User: Which surface of dihydrodipicolinate reductase does this antibody Fv cover?

Target: MNLRTALAASLIAATTLPLAGMAEAAPLGRAEVTKLFPGQFEAQVKGYRVNFTGSRGGSITGVAYGQQDTGRWFMKGSALCVSFDKWTKGEAKCGRISQQGGWYVAKGNDGDVLKFRRTDLAQN

Starting binder: VH: QITLKESGPTLVKPTQTLTLTCTFSGFSLSTDDVIASWIRQPPGKALEWLASILFEDIKPNNPSLKSRLTVTKDTSKNQVVLTMTNMDPVDTATYYCARLTGSSLTPLSLDIWGQGTLVTVSS VL: DIQMTQSPSSLSTSVGDRVTITCRASQDIEDNLAWYQQKPGKAPKLLIYAADKLQSGVASRFSGSGSGTDFTFTISSLQPEDVATYFCQQSYSVPFTFGQGTKLEIK

Folding the sequences together gives this model.
Amino acid sequence: MNLRTALAASLIAATTLPLAGMAEAAPLGRAEVTKLFPGQFEAQVKGYRVNFTGSRGGSITGVAYGQQDTGRWFMKGSALCVSFDKWTKGEAKCGRISQQGGWYVAKGNDGDVLKFRRTDLAQN
Amino acid sequence: QITLKESGPTLVKPTQTLTLTCTFSGFSLSTDDVIASWIRQPPGKALEWLASILFEDIKPNNPSLKSRLTVTKDTSKNQVVLTMTNMDPVDTATYYCARLTGSSLTPLSLDIWGQGTLVTVSS
Amino acid sequence: DIQMTQSPSSLSTSVGDRVTITCRASQDIEDNLAWYQQKPGKAPKLLIYAADKLQSGVASRFSGSGSGTDFTFTISSLQPEDVATYFCQQSYSVPFTFGQGTKLEIK
């Protein structure tokens, strides 16, 4: 496949590949991520479904499989950081946020990936 | 190669407490990577999920068994332990431990199972 | 609790035939579904996870499809070694319930 054919294949695949790639290519800025709070969310992390609520002031409450925990969220530059008292033993896990379809996607430095979506439509 | 093996008594009397141990082998793990479930199967019947240890000590139990179940993890021995109180003949089943796995992109599933141990509850 | 109903409960067919087993959830479970094969006297073996993803080392004649409440498991060309009971399981919410099973036999 020569360079012109590869570019044409990329343009044809653009209806499938570049839209998905473009949707995930630009991480959200600090202001955009901060505006998500307050909010209620469903996250998927390591296969778990976790519901969490974050306040404007940086508190967070999580529920997973009938278990509860509390913690904090905060910004580190444009990265969202979250810690839970039990679930992370107070250790903050941080990631840059992008959007893919109906999900926000957080990527950490060690390749940890989590996705979350807003569930509190009635609060806006 | 990762393997799981159940061990414990094969015969218990009604009202006794059952303790089963699941031993993980063939791995280099941290305690944070050990995710396990207990499942049982009465002879000729469907599988029934009993309990799991998930990430960060989230330990859901099957609500139909109320507080009869306790699951603990012993990281120094690479073991997960199931305790089930007040055994009854209806609890006669093969008991399995299994590794529960998933990622941010894929749901949980049971990808490696132990061989199972038949526990008979009888006078 | 989410009930998982499999159909049929048993099935007898010929080597080389296409086999279809369905699983219905009593509520939307998205793609939180797995399929297991259990041969007599053996532990279950994971075949399909996330509704449609083939587990590593599993033959390509096995496949899954569906999302939400209705799921299908397919063997494209039945082999003698596929005689087993097949179970679906949801992992959407606790309790992580299994279907009642489908016993597959060869005529």
């Amino acid at each position: 496949m020569n360079l012109r054919t590869a570019l044409a294949a990329s343009l044809i695949a653009a209806t499938t590949l570049p839209l998905a790639g473009m949707a995930e290519a630009a991480p959200l800025g600090r202001a955009e991520v901060t505006k998500l709070f307050p909010g209620q969310f469903e996250a998927q992390v390591k296969g778990y479904r976790v519901n969490f609520t974050g306040s404007r002031g940086g508190s967070i409450t999580g529920v997973a499989y009938g278990q509860q925990d509390t913690g904090r969220w905060f910004m580190k530059g444009s990265a969202l950081c979250v810690s839970f008292d039990k679930w992370t033993k107070g250790e903050a896990k941080c990631g840059r946020i992008s959007q893919q379809g109906g999900w926000y996607v957080a990527k950490g430095n060690d390749g940890d990936v989590l996705k979350f979506r807003r569930t509190d439509l009635a609060q806006n | 190669q990762i393997t799981l093996k159940e061990s414990g008594p094969t015969l218990v009397k009604p009202t006794q407490t059952l303790t089963l141990t699941c031993t993980f082998s063939g791995f280099s793990l941290s305690t944070d990577d050990v995710i396990a479930s207990w499942i049982r199967q009465p002879p000729g019947k469907a599988l029934e999920w009993l309990a799991s240890i998930l990430f960060e000590d989230i330990k859901p139990n099957n609500p139909s068994l109320k507080s009869r179940l306790t699951v603990t993890k012993d990281t120094s021995k690479n073991q997960v332990v199931l305790t089930m109180t007040n055994m009854d003949p209806v609890d006669t089943a093969t008991y399995y431990c299994a590794r529960l796995t998933g990622s941010s992109l894929t749901p949980l599933s049971l990808d490696i199972w132990g061989q199972g141990t038949l526990v008979t509850v009888s006078s | 609790d989410i009930q998982m109903t499999q159909s049929p409960s048993s099935l007898s067919t010929s080597v080389g035939d296409r086999v279809t087993i369905t699983c219905r959830a009593s509520q939307d479970i998205e793609d939180n579904l797995a399929w297991y094969q259990q041969k007599p006297g053996k532990a279950p073996k994971l075949l399909i996870y996330a509704a449609d993803k083939l587990q590593s080392g599993v033959a390509s004649r096995f496949s899954g499809s569906g999302s939400g409440t209705d799921f299908t498991f397919t063997i494209s060309s039945l082999q003698p070694e596929d005689v087993a009971t097949y179970f679906c399981q949801q992992s959407y919410s606790v309790p992580f319930t299994f279907g009642q099973g489908t016993k597959l036999e060869i005529k």

Expert: It covers strands and adjoining loops around target K46, Y48, Y65, W87 and V113. Numbering runs sequentially along each chain, without an antibody scheme. All structures, and all judgments of stronger, weaker or unchanged binding, are computed rather than measured.

User: What is the expected binding outcome of heavy-chain E56F and L105F? In CDR-H2, E56 touches target W87 and forms a salt bridge with K89; L105 in CDR-H3 has no lasting contact.

Expert: Probably improved binding, so this mutant becomes the parent sequence. The binder shifts, with F56 against target W87 and F105 against target V113. Added nonpolar contact may outweigh the lost salt bridge.

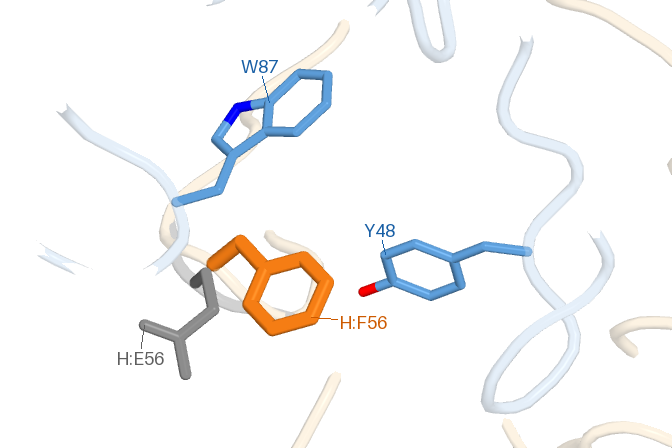
Heavy-chain E56F near target Y48 and W87, with the old binder overlaid on the new pose (old side chain gray, new orange, target blue). Here and below, any dashes link polar atoms that lie close in one sampled model; the description keeps to bonds found in a majority of the models.

User: Evaluate heavy-chain G102S and S104F in CDR-H3. G102 grazes target K46 and G47, while S104 hydrogen-bonds to the target backbone at K46 and V113.

Expert: Predicted affinity decreases. The pose moves, S102 grazes target K46, and F104 rests against it. Phenylalanine lacks serine's hydroxyl and serine is less flexible than glycine; either could matter.

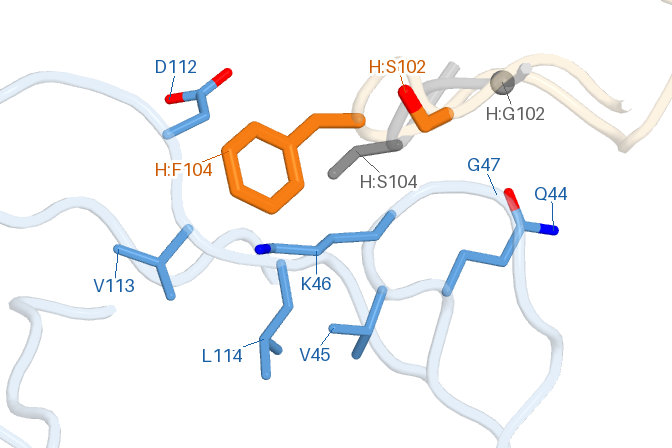
Heavy-chain S104F and G102S near target K46, G47 and V113.

User: Should I expect heavy-chain S104T, at that same hydrogen-bonding position, and light-chain D31N, at a noncontacting CDR-L1 position, to boost binding?

Expert: No, expect no change, and the parent sequence stays. T104 keeps the bond to target V113 and touches V113, L114 and K115, perhaps offsetting the lost K46 bond.

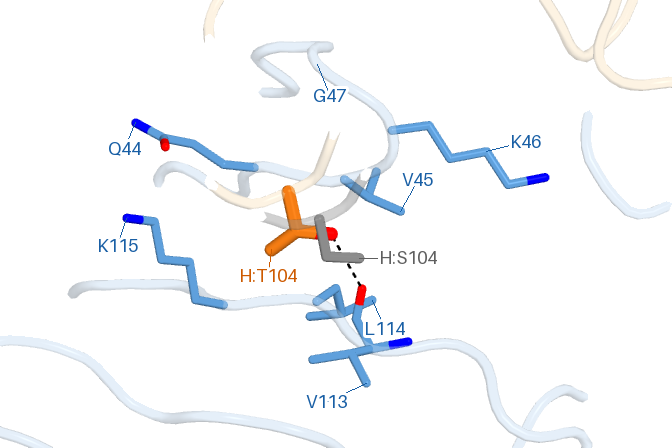
Heavy-chain S104T near target V113, L114 and K115.

User: What outcome is expected from heavy-chain D32W, A36V and L108N? The first two, in CDR-H1, lack stable contacts; L108 in CDR-H3 lies against target G47 and Y48.

Expert: Probably improved binding, and all three carry forward. In a shifted pose, W32 touches and hydrogen-bonds to target D112, while N108 bonds to target Y48 and, backbone to backbone, K46. V36 remains out of contact. The new polar pairings plausibly help, though no substitution is isolated.

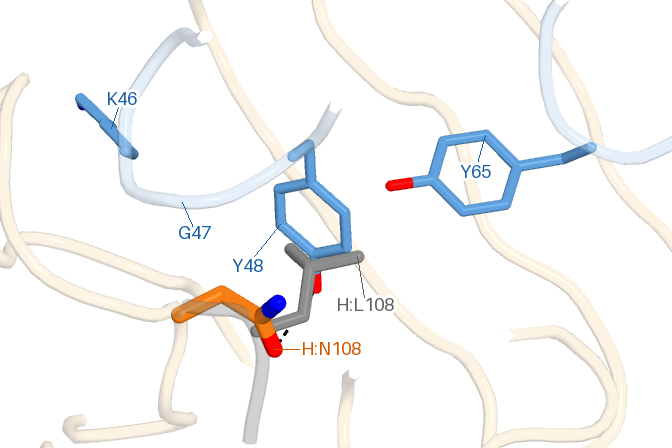
Heavy-chain L108N near target K46, G47 and Y48.

User: Evaluate heavy-chain T101Y and S104A with light-chain N32S. T101 in CDR-H3 brushes target K46, S104 bonds to target K46 and V113, and N32 in CDR-L1 skims target G47 and R49.

Expert: Computed affinity decreases. A104 trades hydrogen bonds for packing against target V113 and L114, Y101 finds no steady partner, and S32 skims only target R49. Rearranged backbone bonds along CDR-H3 may contribute.

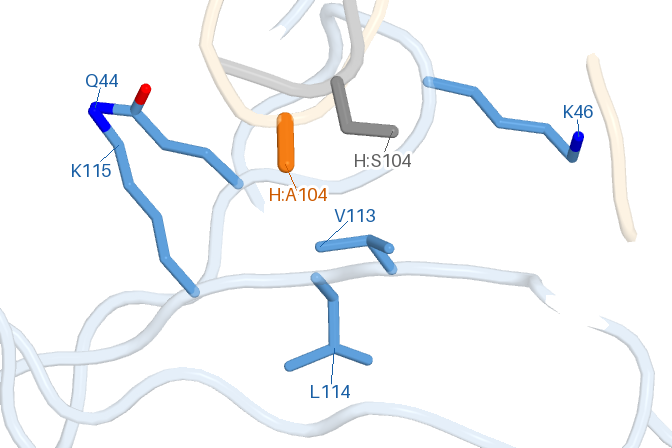
Heavy-chain S104A near target K46, V113 and L114.

User: Should heavy-chain D33W, L54F and F55M boost binding? D33 in CDR-H1 sits near the like-charged target D112. In CDR-H2, L54 contacts target Y48 and Y65, and F55 contacts target V45, Y48 and V50.

Expert: No, expect a steep decline. The binder repositions: F54 keeps both tyrosines, while W33 and M55 meet target K46. Losing the aromatic ring's fit against a nonpolar patch may cost more than relieving charge repulsion gains.

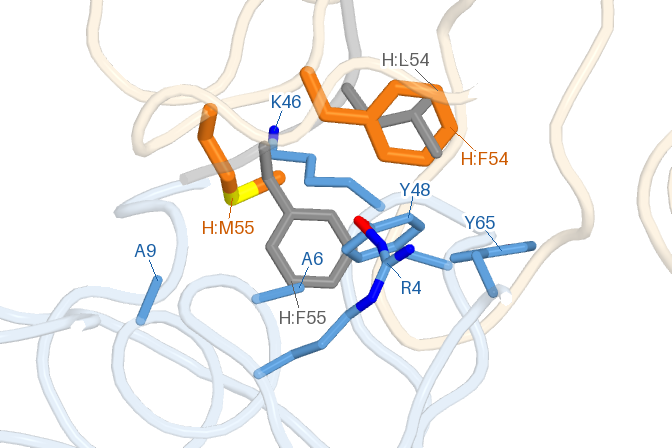
Heavy-chain F55M and L54F near target K46, Y48 and Y65, with the old binder overlaid on the new pose.

User: What is expected from heavy-chain W32D, L100M and N108L? W32 engages target D112, while L100 and N108 in CDR-H3 both contact target K46 and Y48.

Expert: Probably diminished binding. The pose changes, D32 and M100 lack steady contacts, and L108 touches target G47 and Y48 without hydrogen bonds. This suggests the two reverted residues were useful, although L100M clouds the comparison.

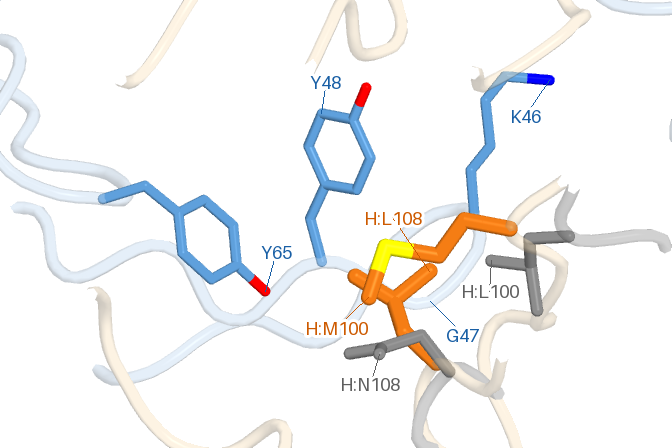
Heavy-chain N108L and L100M near target K46, G47 and Y48, with the old binder overlaid on the new pose.

User: Evaluate heavy-chain I35N, D57P and S104A. I35 in CDR-H1 leans on target K46 and Y48, D57 in CDR-H2 grazes target W87, and S104 bonds to target K46 and V113.

Expert: Modelled affinity decreases. N35 hydrogen-bonds to target Y48, P57 meets target W87, and A104 meets target V113 and L114. However, heavy-chain F55 loses target V45 and V50, which may outweigh those gains.

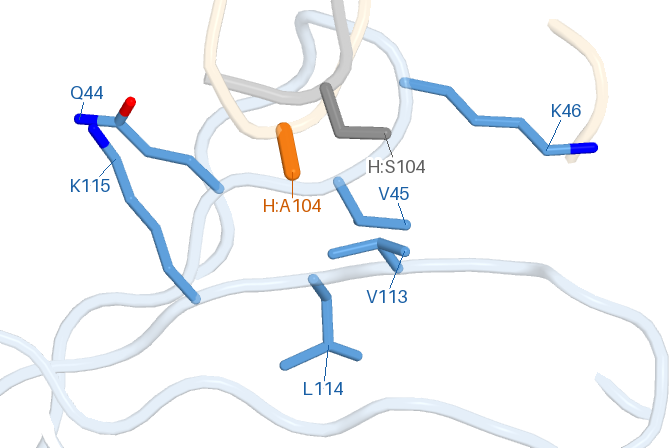
Heavy-chain S104A near target V45, V113 and L114.

User: Should I expect a boost from heavy-chain I35W, G102D and T106L? I35 contacts target K46 and Y48, G102 brushes that lysine, and T106 in CDR-H3 shares a backbone bond with target G47.

Expert: No, expect a large decline. W35 contacts target V45 and K46 but not Y48, while D102 and L106 retain the old contacts. Heavy-chain S104 loses target V113, so the added bulk may disturb the loops' fit.

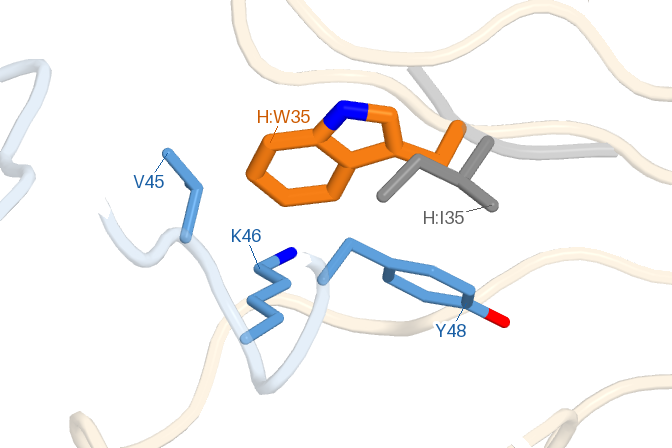
Heavy-chain I35W near target V45, K46 and Y48.

User: What is the expected outcome of heavy-chain I58Y and G102Y with light-chain V94M? I58 in CDR-H2 touches target A64 and W87, G102 skims target K46, and V94 in CDR-L3 touches target Y65.

Expert: Probably greatly diminished binding. No reliable pose emerges. All three residues grow, so crowding is plausible, but there are no contacts to confirm it.

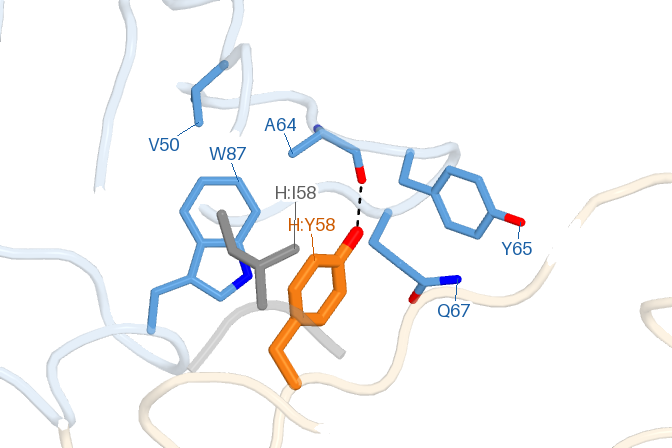
Heavy-chain I58Y near target A64, Y65 and W87.

User: Evaluate heavy-chain L100G, T101Y and S104A. L100 rests against target K46 and Y48, T101 grazes that lysine, and S104 bonds to target K46 and V113.

Expert: Predicted affinity increases, making this mutant the parent sequence. G100 and Y101 have no stable contacts, and A104 meets target V113 and L114. The pose shifts, and heavy-chain S103 and N108 gain bonds to the target backbone at G47 and K46, respectively. T101Y and S104A fared worse alongside light-chain N32S, so context matters; perhaps glycine lets the loop settle differently.

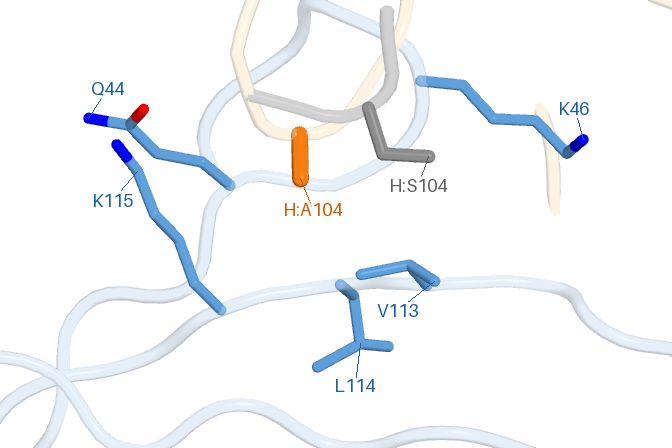
Heavy-chain S104A near target V113, L114 and K115.

User: Should heavy-chain F56H and P60Y with light-chain S93G boost binding? F56 now nestles among target F84, W87, T88 and K93. P60 in CDR-H2 touches target Y65, and S93 in CDR-L3 brushes target R49 and Y65.

Expert: No, expect a sharp decline. The mutant cannot be placed confidently, so the cause is uncertain. Histidine, being more polar, may suit that partly aromatic site poorly.

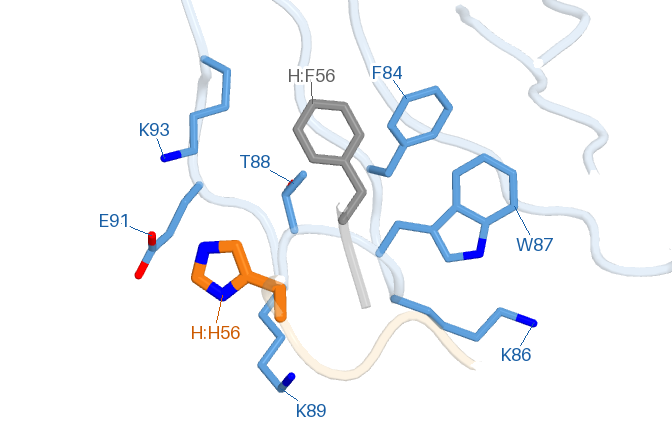
Heavy-chain F56H near target F84, W87 and K93, overlaid on the parent's pose.

User: What is expected from heavy-chain P60H, G102F and S103L? P60 contacts target Y65, G102 grazes target K46 and G47, and S103 shares a backbone bond with target G47.

Expert: Probably much weaker binding, with no dependable pose to explain it. Bulky side chains might keep CDR-H3 from approaching the target backbone.

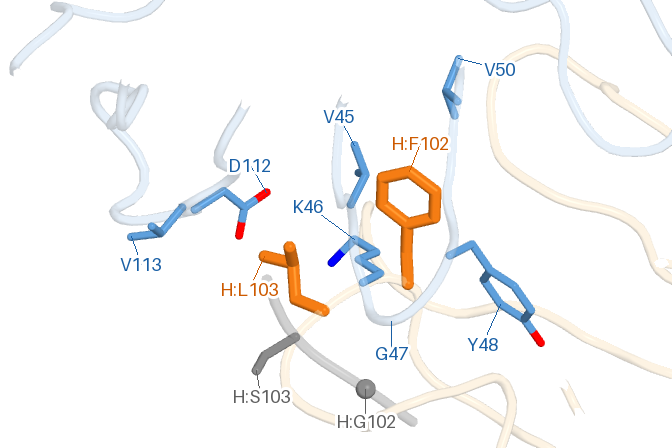
Heavy-chain G102F and S103L near target K46 and G47, overlaid on the parent's pose.

User: Evaluate heavy-chain W32Y, I58M and A104L. W32 now touches target K93, I58 touches target A64, Q67 and W87, and A104 touches target V113 and L114.

Expert: Computed affinity falls sharply. Three packing sites change together and the pose is unresolved, so none can be singled out.

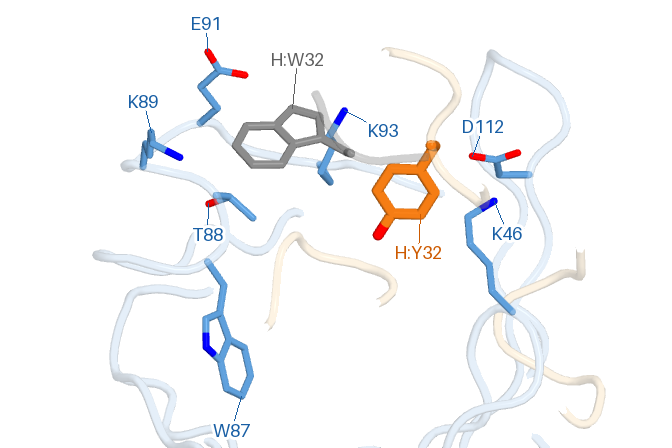
Heavy-chain W32Y near target K93 and D112, overlaid on the parent's pose.

User: Should heavy-chain I58T and S103T with light-chain Y92N boost binding? I58 contacts target A64, Q67 and W87, S103 bonds to target G47, and Y92 in CDR-L3 holds target R49 through packing and a backbone hydrogen bond.

Expert: No, expect a large drop. The binder moves, T58 meets target Y65, T103 lands on target T88 and K89, and N92 disengages. Losing several anchors together probably explains the displacement.

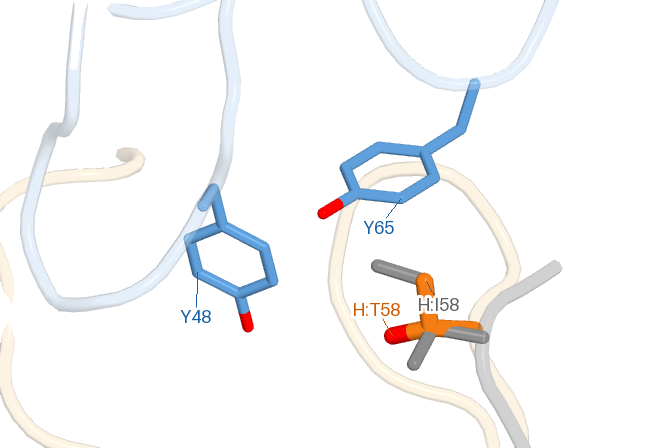
Heavy-chain I58T near target Y48 and Y65, with the old binder overlaid on the new pose.

User: What is the expected outcome of heavy-chain L54F and I58V? L54 lies against target Y48 and Y65, and I58 against target A64, Q67 and W87.

Expert: Probably diminished binding. F54 keeps both tyrosines, but V58 loses target A64 and heavy-chain F56 loses target F84. Looser CDR-H2 packing may outweigh a new salt bridge between heavy-chain D33 and target K46.

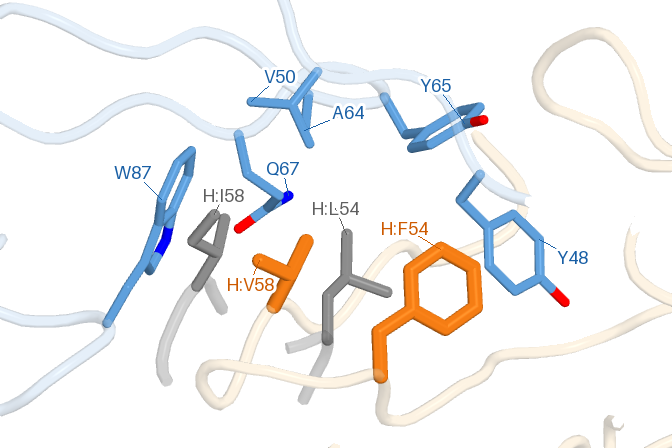
Heavy-chain I58V and L54F near target Y48, A64, Y65 and W87.

User: Which design is best overall, and what does this target want?

Expert: The best carries heavy-chain D32W, A36V, E56F, L100G, T101Y, S104A, L105F and L108N. Its predicted binding is far better than the starting binder's, with moderate confidence in the interface.

Final sequence: VH: QITLKESGPTLVKPTQTLTLTCTFSGFSLSTWDVIVSWIRQPPGKALEWLASILFFDIKPNNPSLKSRLTVTKDTSKNQVVLTMTNMDPVDTATYYCARGYGSAFTPNSLDIWGQGTLVTVSS VL: DIQMTQSPSSLSTSVGDRVTITCRASQDIEDNLAWYQQKPGKAPKLLIYAADKLQSGVASRFSGSGSGTDFTFTISSLQPEDVATYFCQQSYSVPFTFGQGTKLEIK

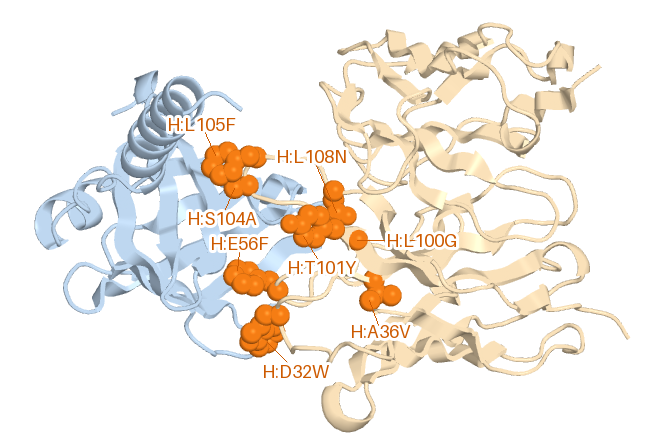
The final complex, with the target pale blue, the binder pale orange and substituted side chains as orange spheres.

The predictions favor a nonpolar CDR-H2: heavy-chain L54 and F55 around target Y48, and heavy-chain F56 and I58 around target W87. Heavy-chain I35 and W32 add packing, as do heavy-chain P60 and light-chain V94 and F96 at target Y65, and light-chain Y92 at target R49.

In CDR-H3, they favor glycine at 102, compact S103 and polar N108 bonding to the target backbone at K46 and G47, and a small residue at 104 beside aromatic F105, both against target V113. They disfavor enlarging heavy-chain G102, adding bulk at 103 or 104, and replacing I35, L54 or I58. Because every mutant combines substitutions, these preferences remain inferences.